Engineer: The target is a succinoglycan biosynthesis protein from Asticcacaulis, possibly a single domain of it: MLAALAACKPAPSSSPQESKLETGTLSGEAEAIDGDSLRVDGVEVRLEGVDAFEYDQRCGAFACGEAASRQLKRLVAGAEVVCDPQGEDRYGRILAFCAVEGRDLGEAQVRAGLALAYRRYSDRYVAAEETAKRTRTGAWAYEVRAPEDFRHSQ

The starting minibinder is: MLEKLKKEMKKYAEKFAKIVKKAREEGKEDETTEEFDEIFIEIAEDLNAVKYAYEFGNSYVLVLQLFDEPDKEYVFTITIEGDKVDVSGEVEEI

The predicted pose of the binder on its target:
């Protein structure tokens, strides 16, 4: 009479504990999607507090939307981007402040005249926007239409 | 056109580098933003160009789009390390 009761509890899965969650600090290589959105280590992120010109938007004769996208691409190329998540938008994108070597990407875009400070959500970039306006930098050398207004006319 | 623009850019870069060097010696490097912006306004007016610029590490990057060449961007990098001022430039088709 064979009474071999092997009470083997299944070992815990040897898979690594998922130590990285979407709510922690996010860092890695990045790819710009447009002027205020990027993918960081495969995770889609929207820059908090800025509203870049839409990709197909023009500011007079200046292709301000394409310029905003190209500039973000230049800023992140070959660099480690570090993001501090602030929340999520209604599409599940992470809203974050992101930097390269301590340089804030949202500030860089606003100061270049390629994005507006999104005052409804943050005062963080208002001074940068005022400087860009005063110096007629980027789109401010032309007549600017807010990206929100451009989106509503589509 | 690139080499012509690079020569002009070096002139302005040397002017800015003197401002940055003085500010570094006084511990006021964060206070050079307005002088930087003024110099870039002069560049844009002289070259009849749209400009935008950003800072990255020791580098100041200026992007020029000439009014009569809307499908190109001239990208200049000004690096200021101690007493050394270097200007590099390239053209990108857009």
């Amino acid at each position: 009479m064979l009474a071999a009761l092997a009470a083997c509890k299944p070992a815990p899965s040897s898979s690594p504990q998922e130590s990285k969650l979407e709510t922690g600090t996010l860092s890695g290589e990045a790819e710009a999607i447009d002027g205020d959105s990027l993918r960081v280590d495969g995770v889609e992120v929207r820059l908090e507090g800025v509203d870049a010109f839409e990709y197909d938007q023009r500011c007079g004769a200046f292709a301000c939307g394409e310029a905003a996208s190209r500039q973000l691409k230049r800023l992140v190329a070959g660099a480690e981007v570090v993001c501090d998540p602030q929340g999520e938008d209604r599409y599940g994108r992470i809203l974050a402040f992101c930097a390269v070597e301590g340089r804030d990407l949202g500030e860089a875009q606003v100061r270049a005249g390629l994005a507006l400070a999104y005052r409804r959500y943050s005062d963080r970039y208002v001074a940068a926007e005022e400087t860009a306006k005063r110096t007629r930098t980027g789109a401010w050398a032309y007549e600017v239409r807010a990206p929100e207004d451009f989106r509503h006319s589509q | 056109m690139l080499e012509k623009l690079k020569k002009e850019m070096k002139k302005y870069a040397e002017k800015f580098a003197k401002i940055v060097k003085k500010a570094r010696e006084e511990g006021k490097e964060d206070e050079t933003t307005e002088e930087f912006d003024e110099i870039f306004i002069e560049i844009a007016e002289d070259l009849n160009a749209v400009k935008y610029a950003y800072e990255f590490g020791n580098s100041y990057v200026l992007v020029l789009q000439l009014f009569d060449e809307p499908d190109k961007e001239y990208v200049f990098t000004i690096t200021i390390e101690g007493d050394k001022v270097d200007v590099s430039g390239e053209v990108e088709e857009i």

Analyst: Every structure, and every gain, loss or tie in binding, is computed rather than measured.

Engineer: Binder V75, on the third strand, only grazes target R74. How does V75E affect recognition of the target?

Analyst: Predicted recognition suffers. E75 still only brushes R74, and the salt bridge from binder E92 to that arginine disappears. The extra acid may disturb an existing pairing without supplying its own. The starting design remains our template, the best so far.

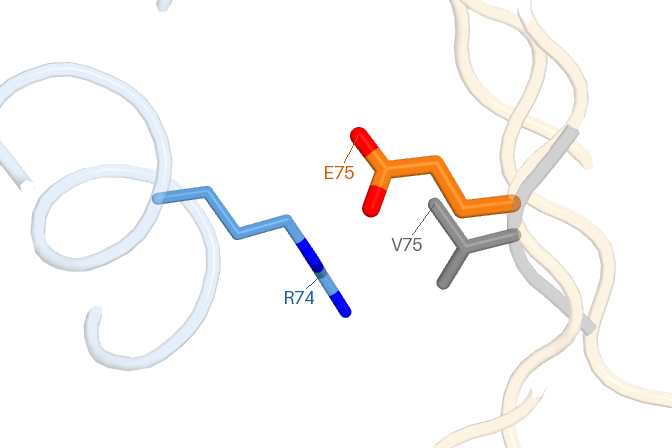
V75E near target R74, with the old side chain in gray, the new one in orange and the target in blue. Throughout, dashed lines are the polar contacts of just the one model drawn; the discussion ignores those that don't recur across predictions.

Engineer: On the same strand, binder E73 forms salt bridges with target R70 and R74. How does E73D compare with the template in affinity?

Analyst: It is predicted to outperform it, and becomes the new template. D73 bridges the same arginines, so the contacts alone don't explain the gain. Perhaps the shorter side chain holds its charge in place with less flexibility to lose.

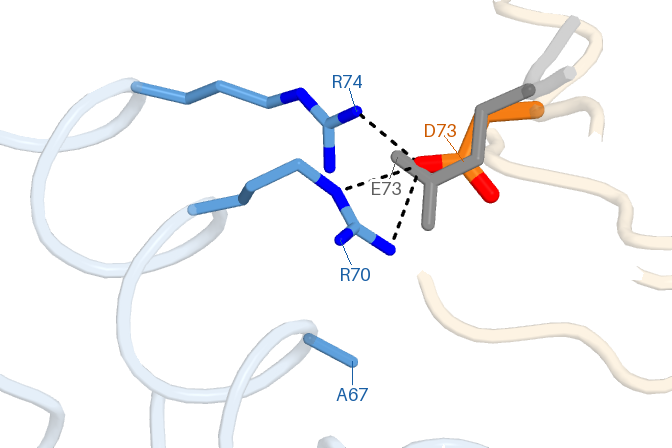
E73D with target A67, R70 and R74.

Engineer: On the binder's first strand, V50 packs against target F62, G138 and Y142. Its neighbour K51 hydrogen-bonds to T137 and the T135 backbone, and pairs backbone to backbone with G138. Do V50I and K51E together favour binding or disfavour it?

Analyst: They strongly disfavour it in the prediction. I50 loses G138, while E51 keeps only the backbone pairing, although binder F56 gains contact with target V100. Both changes loosen the hold around G138, so either could be responsible.

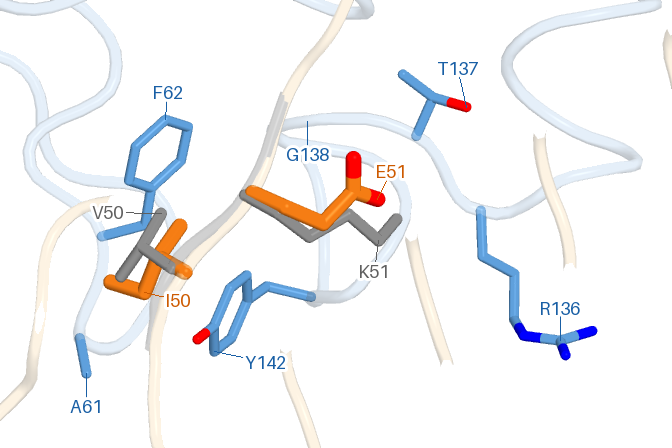
V50I and K51E with target F62, T137, G138 and Y142, the old binder laid onto the new pose.

Engineer: Binder D37, on the second helix, forms a salt bridge with target R111. Does a variant with D37E and K51Y bind less or more avidly than the template?

Analyst: Far less avidly, the model suggests. E37 keeps the bridge, and Y51 packs on T137 and still hydrogen-bonds to T137 and G138, losing the bond to T135. So much survives that the size of the drop is unexplained. A bulky ring or a longer acid may fit poorly.

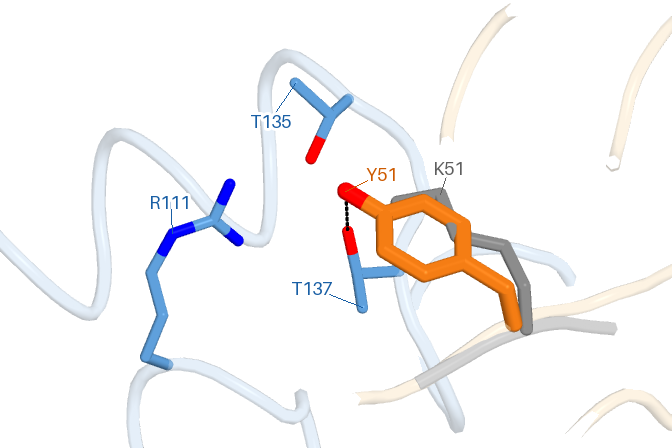
K51Y with target R111, T135 and T137.

Engineer: Another variant replaces that R111 partner through D37T and adds E55R, at a first-strand residue that lightly touches target R103. Is it worse at binding?

Analyst: Yes, it is predicted to be much worse. T37 loses the bridge and merely skims T135 through T137, and R55 finds no steady partner. The binder shifts, separating its I41 from T135 and its V50 from G138. Removing acids and adding a base probably suits this arginine-rich surface badly.

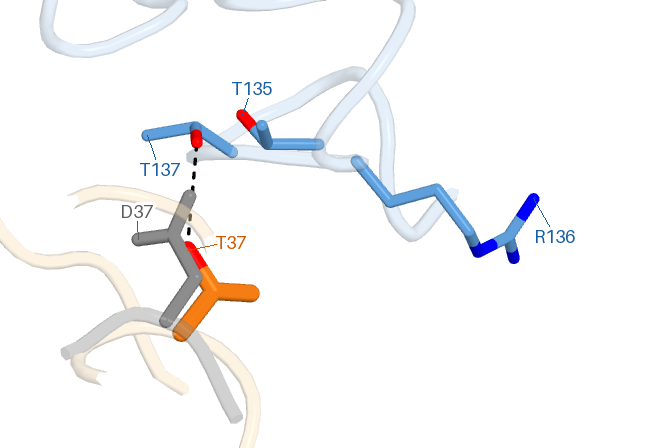
D37T with target T135, R136 and T137, the old binder laid onto the new pose.

Engineer: Binder F56, at the end of the first strand, has no steady target contact in the template. Would binding be better or worse after F56Y?

Analyst: Far worse, by the prediction. The variant has no reliable docked arrangement, so I cannot say what the added hydroxyl does. A residue without steady contacts is evidently not always safe to change.

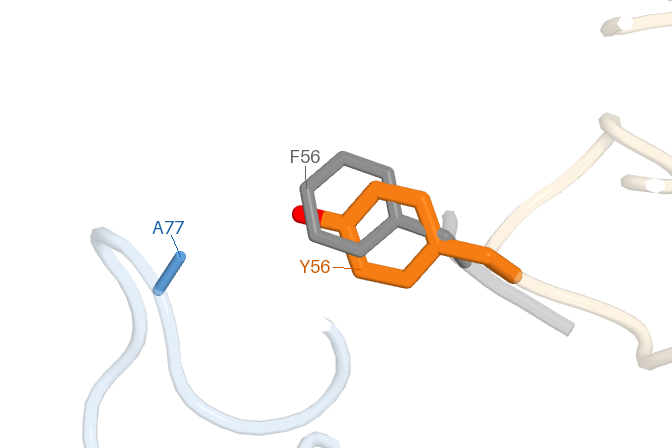
F56Y with target A77, the variant laid onto the earlier design's pose.

Engineer: Binder Y52, also on the first strand, packs against target Q71, A112 and L114. What does Y52L do to recognition?

Analyst: Modelled recognition suffers badly. L52 keeps A112 and L114 but loses Q71, the binder moves, and its V50 leaves F62. Leucine supplies the hydrophobic contact, but probably lacks the reach and flat surface that let tyrosine span this site.

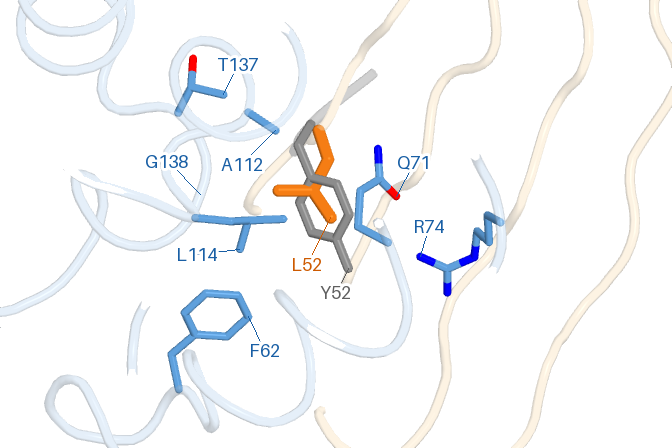
Y52L among target F62, Q71, A112 and L114.

Engineer: How does K51L alone compare with the template, where the lysine bonds to target T135, T137 and G138?

Analyst: Its predicted affinity falls short. The backbone pairing with G138 persists, but the other hydrogen bonds go, as leucine has no polar group to offer. New contacts elsewhere, including a bridge from binder D37 to target R134, don't make up the difference. This suggests that polarity matters at 51.

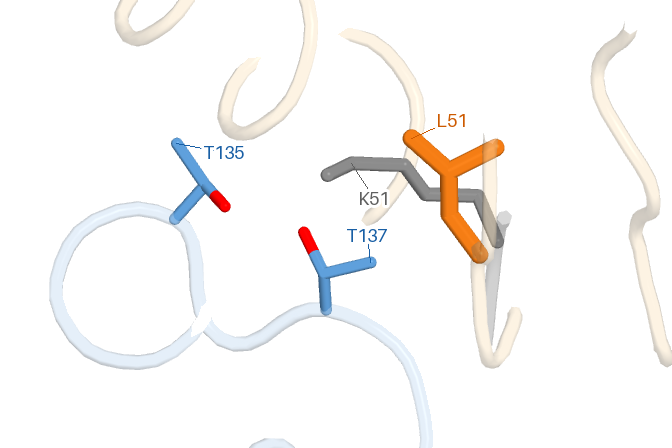
K51L beside target T135 and T137.

Engineer: Take D37M with K51I, changing both the acid that pairs with target R111 and that same lysine. Does this favour binding?

Analyst: It is expected to disfavour it heavily. M37 rests on T135 instead of bridging R111, and I51 retains only the G138 backbone bond. Binder Y52 gains F62 and A67, but added packing seems a poor substitute for the lost polar contacts.

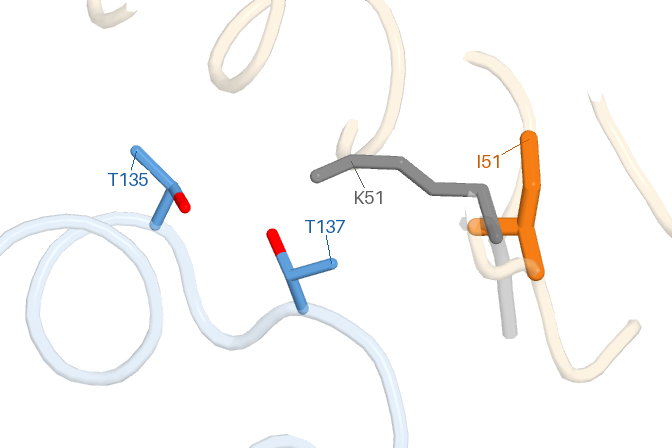
K51I beside target T135 and T137.

Engineer: Binder E92, on the fourth strand, bridges target R74, while F56 has no steady partner. With F56L and E92L, does the binder hold on less or more avidly?

Analyst: Much less avidly, according to the prediction, and no trustworthy pose emerges. Leucine cannot form the R74 salt bridge, which is a plausible cost, but its effect can't be separated from the change at 56.

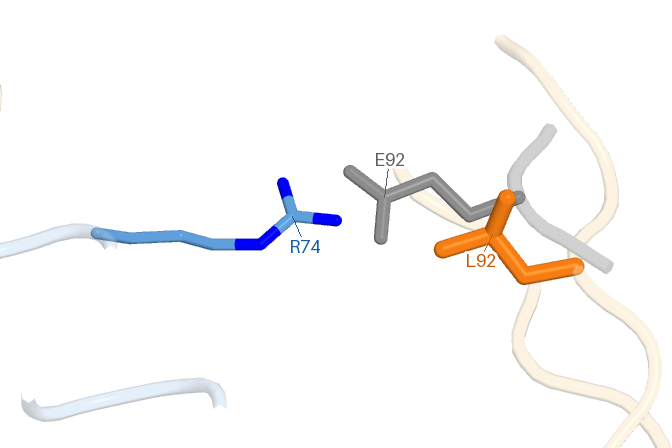
E92L near target R74.

Engineer: Binder G57, in the loop after the first strand, makes no lasting target contact. Is G57L worse at binding than the template?

Analyst: Yes, far worse in the model. L57 does pack against target V100, E101 and R103, but the binder shifts and its V50 loses F62, G138 and Y142. The added bulk may lever the strand out of place, or the turn may need glycine's flexibility.

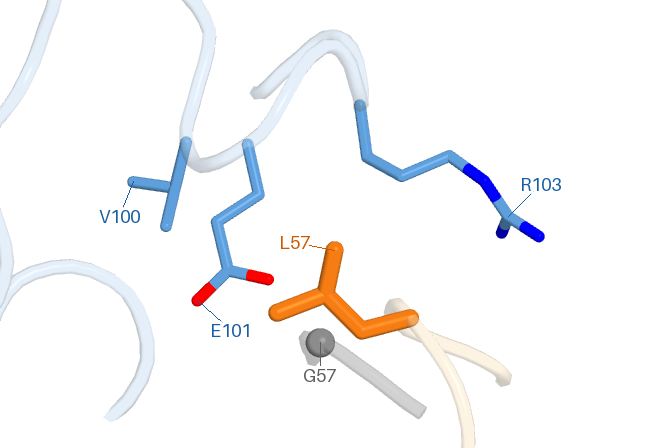
G57L with target V100, E101 and R103, the old binder laid onto the new pose.

Engineer: Binder T33, on the second helix, just grazes target R111. Would binding be better or worse with T33E plus K51Q, at the lysine that bonds to T135, T137 and G138?

Analyst: Better, as predicted, and both changes enter the template. Q51 keeps the T137 and G138 bonds, so the lost T135 bond looks dispensable, and binder Y52 gains F62. E33 still only grazes R111. A slim polar side chain and a more negative binder may suit this surface, but neither change can take the credit alone.

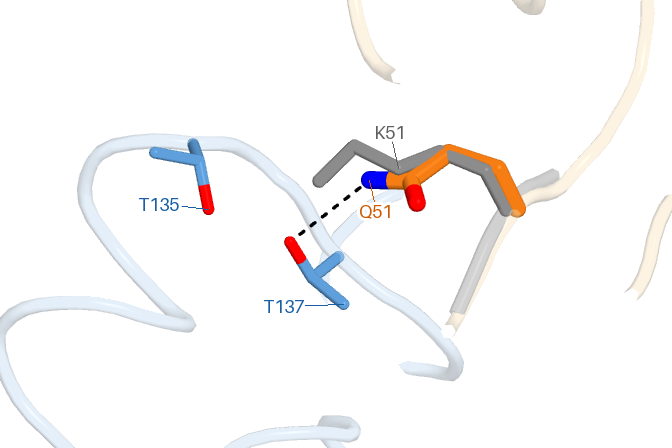
K51Q beside target T135 and T137.

Engineer: Binder Q65, on the second strand, packs against target F62. How does Q65N affect recognition?

Analyst: Predicted recognition looks essentially the same, so the template keeps Q65. The shorter amide still reaches F62, which may explain the tolerance. Binder E55 gains a bridge to target R103 and binder P70 touches target A61, with no clear net benefit.

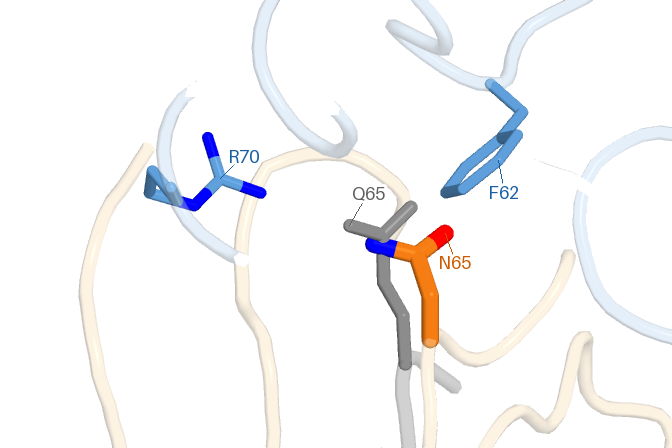
Q65N with target F62 and R70.

Engineer: Binder Y52 now packs against target F62, Q71, A112, L114 and G138, and V75 brushes R74. How does Y52N with V75D compare in affinity?

Analyst: It is predicted to fall far short, with no dependable pose. Asparagine probably cannot fill the tyrosine's space, and an acid at 75 was already unfavourable, so both may contribute.

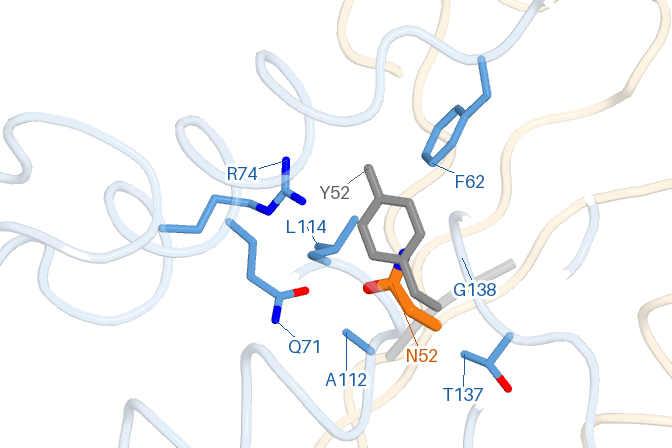
Y52N among target F62, Q71, A112, L114 and G138.

Engineer: Binder Y54 lies against target Q71, R74 and L75, and V50 against F62, G138 and Y142. Do V50H and Y54V favour binding or disfavour it?

Analyst: They disfavour it sharply in the model. H50 trades G138 for A141, while V54 keeps L75 and gains A108 but loses Q71 and R74. Histidine may be too large for its spot, valine too small to cover the target's helix, or both.

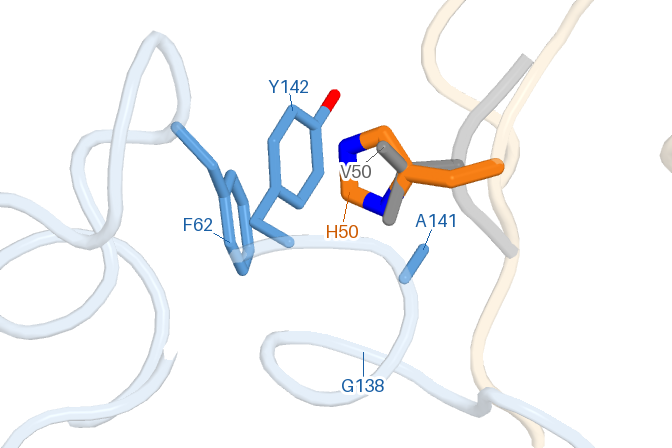
V50H with target F62, G138, A141 and Y142.

Engineer: Binder I41, on the second helix, packs on target T135, and F56 now lightly touches E101. Does a variant with I41E and F56S bind less or more avidly?

Analyst: More avidly, the prediction says, and it becomes the template. E41 keeps the T135 packing and adds a salt bridge to R136, while S56 only skims E101 and R103. Binder E33 now packs on R111, E34 bridges R134 and Q51 packs on T137. Better charge pairing along the helix is a likely reason, though the serine's share is unknown.

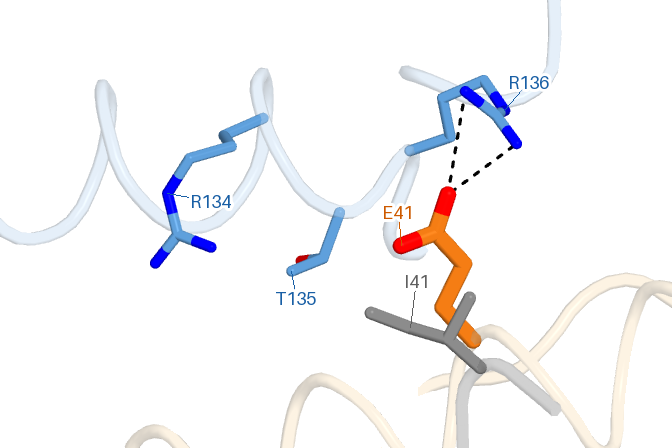
I41E with target R134, T135 and R136.

Engineer: Binder E45, further along that helix, also bridges target R136. Is binding worse with E45L plus V50A, at the valine against F62, G138 and Y142?

Analyst: Yes, it is expected to be far worse, and no convincing pose is found. Leucine removes a charge partner for R136, and alanine probably leaves a gap beside the aromatic rings. Their separate costs are unresolved.

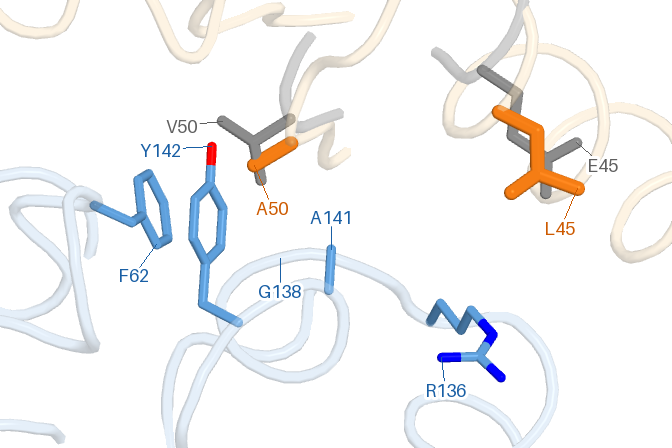
V50A and E45L with target F62, R136, G138 and Y142.

Engineer: Binder E34 bridges target R134, and D73 bridges R70 and R74. Would binding be better or worse after E34I with the reversion D73E?

Analyst: Neither; it is predicted to be similar, and the template stays. I34 has no steady contact, E73 bridges the same arginines, and binder Y52 gains A67. The bridge from E34 seems expendable here, and the earlier advantage of aspartate may depend on context or be masked.

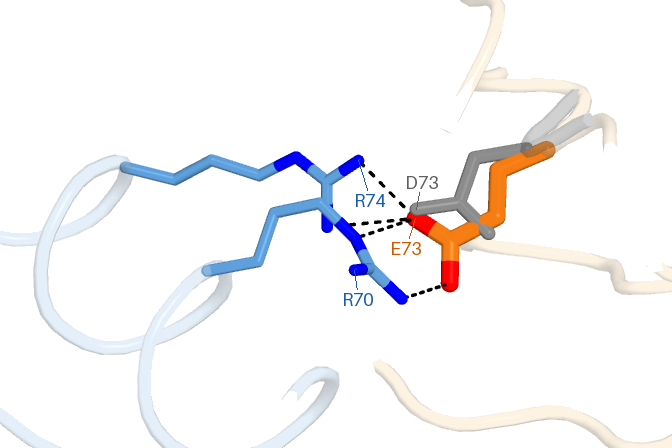
D73E with target R70 and R74.

Engineer: Which design is best overall?

Analyst: The one carrying T33E, I41E, K51Q, F56S and E73D. It is predicted to bind far better than the start, with a confidently modelled interface: MLEKLKKEMKKYAEKFAKIVKKAREEGKEDETEEEFDEIFEEIAEDLNAVQYAYESGNSYVLVLQLFDEPDKDYVFTITIEGDKVDVSGEVEEI

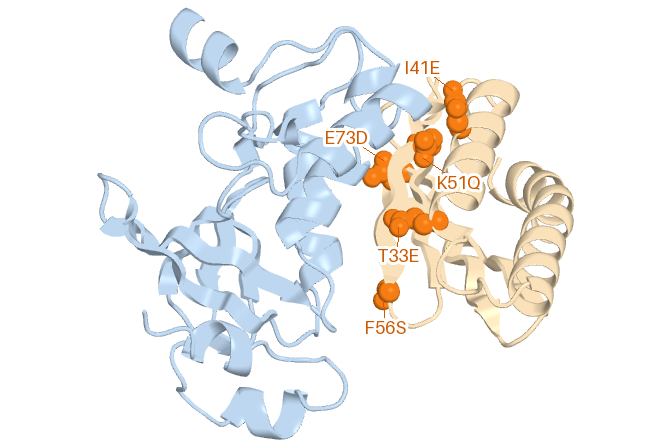
The final complex, with the target pale blue, the binder pale orange and side chains that differ from the start as orange spheres.

Engineer: What does this target want from a binder?

Analyst: The predictions favour a closely fitted strand flanked by acids. On that strand, a compact valine at 50 sits against target F62, G138 and Y142. Position 51 pairs its backbone with G138 and seems to prefer a slim polar side chain, such as glutamine, that bonds to T137. Tyrosine at 52 spans F62, Q71, A112 and L114, and tyrosine at 54 covers Q71, R74 and L75.

Around this, binder acids meet target arginines: E33 and D37 pair with R111, E34 and E38 with R134, E41 and E45 with R136, E55 with R103, and D73 with R70 and R74, the latter shared with E92. Many were changed only in pairs, and E38 not at all, so their individual worth is uncertain.

The predictions argue against shrinking the tyrosines, resizing V50, putting hydrophobic residues at 51, tyrosine at 56 or bulk at G57, and stripping the acids from 37, 45 or 92. Added negative charge appears most useful where it can reach an arginine, as at 41, and is best avoided at 75, where it forms no bridge.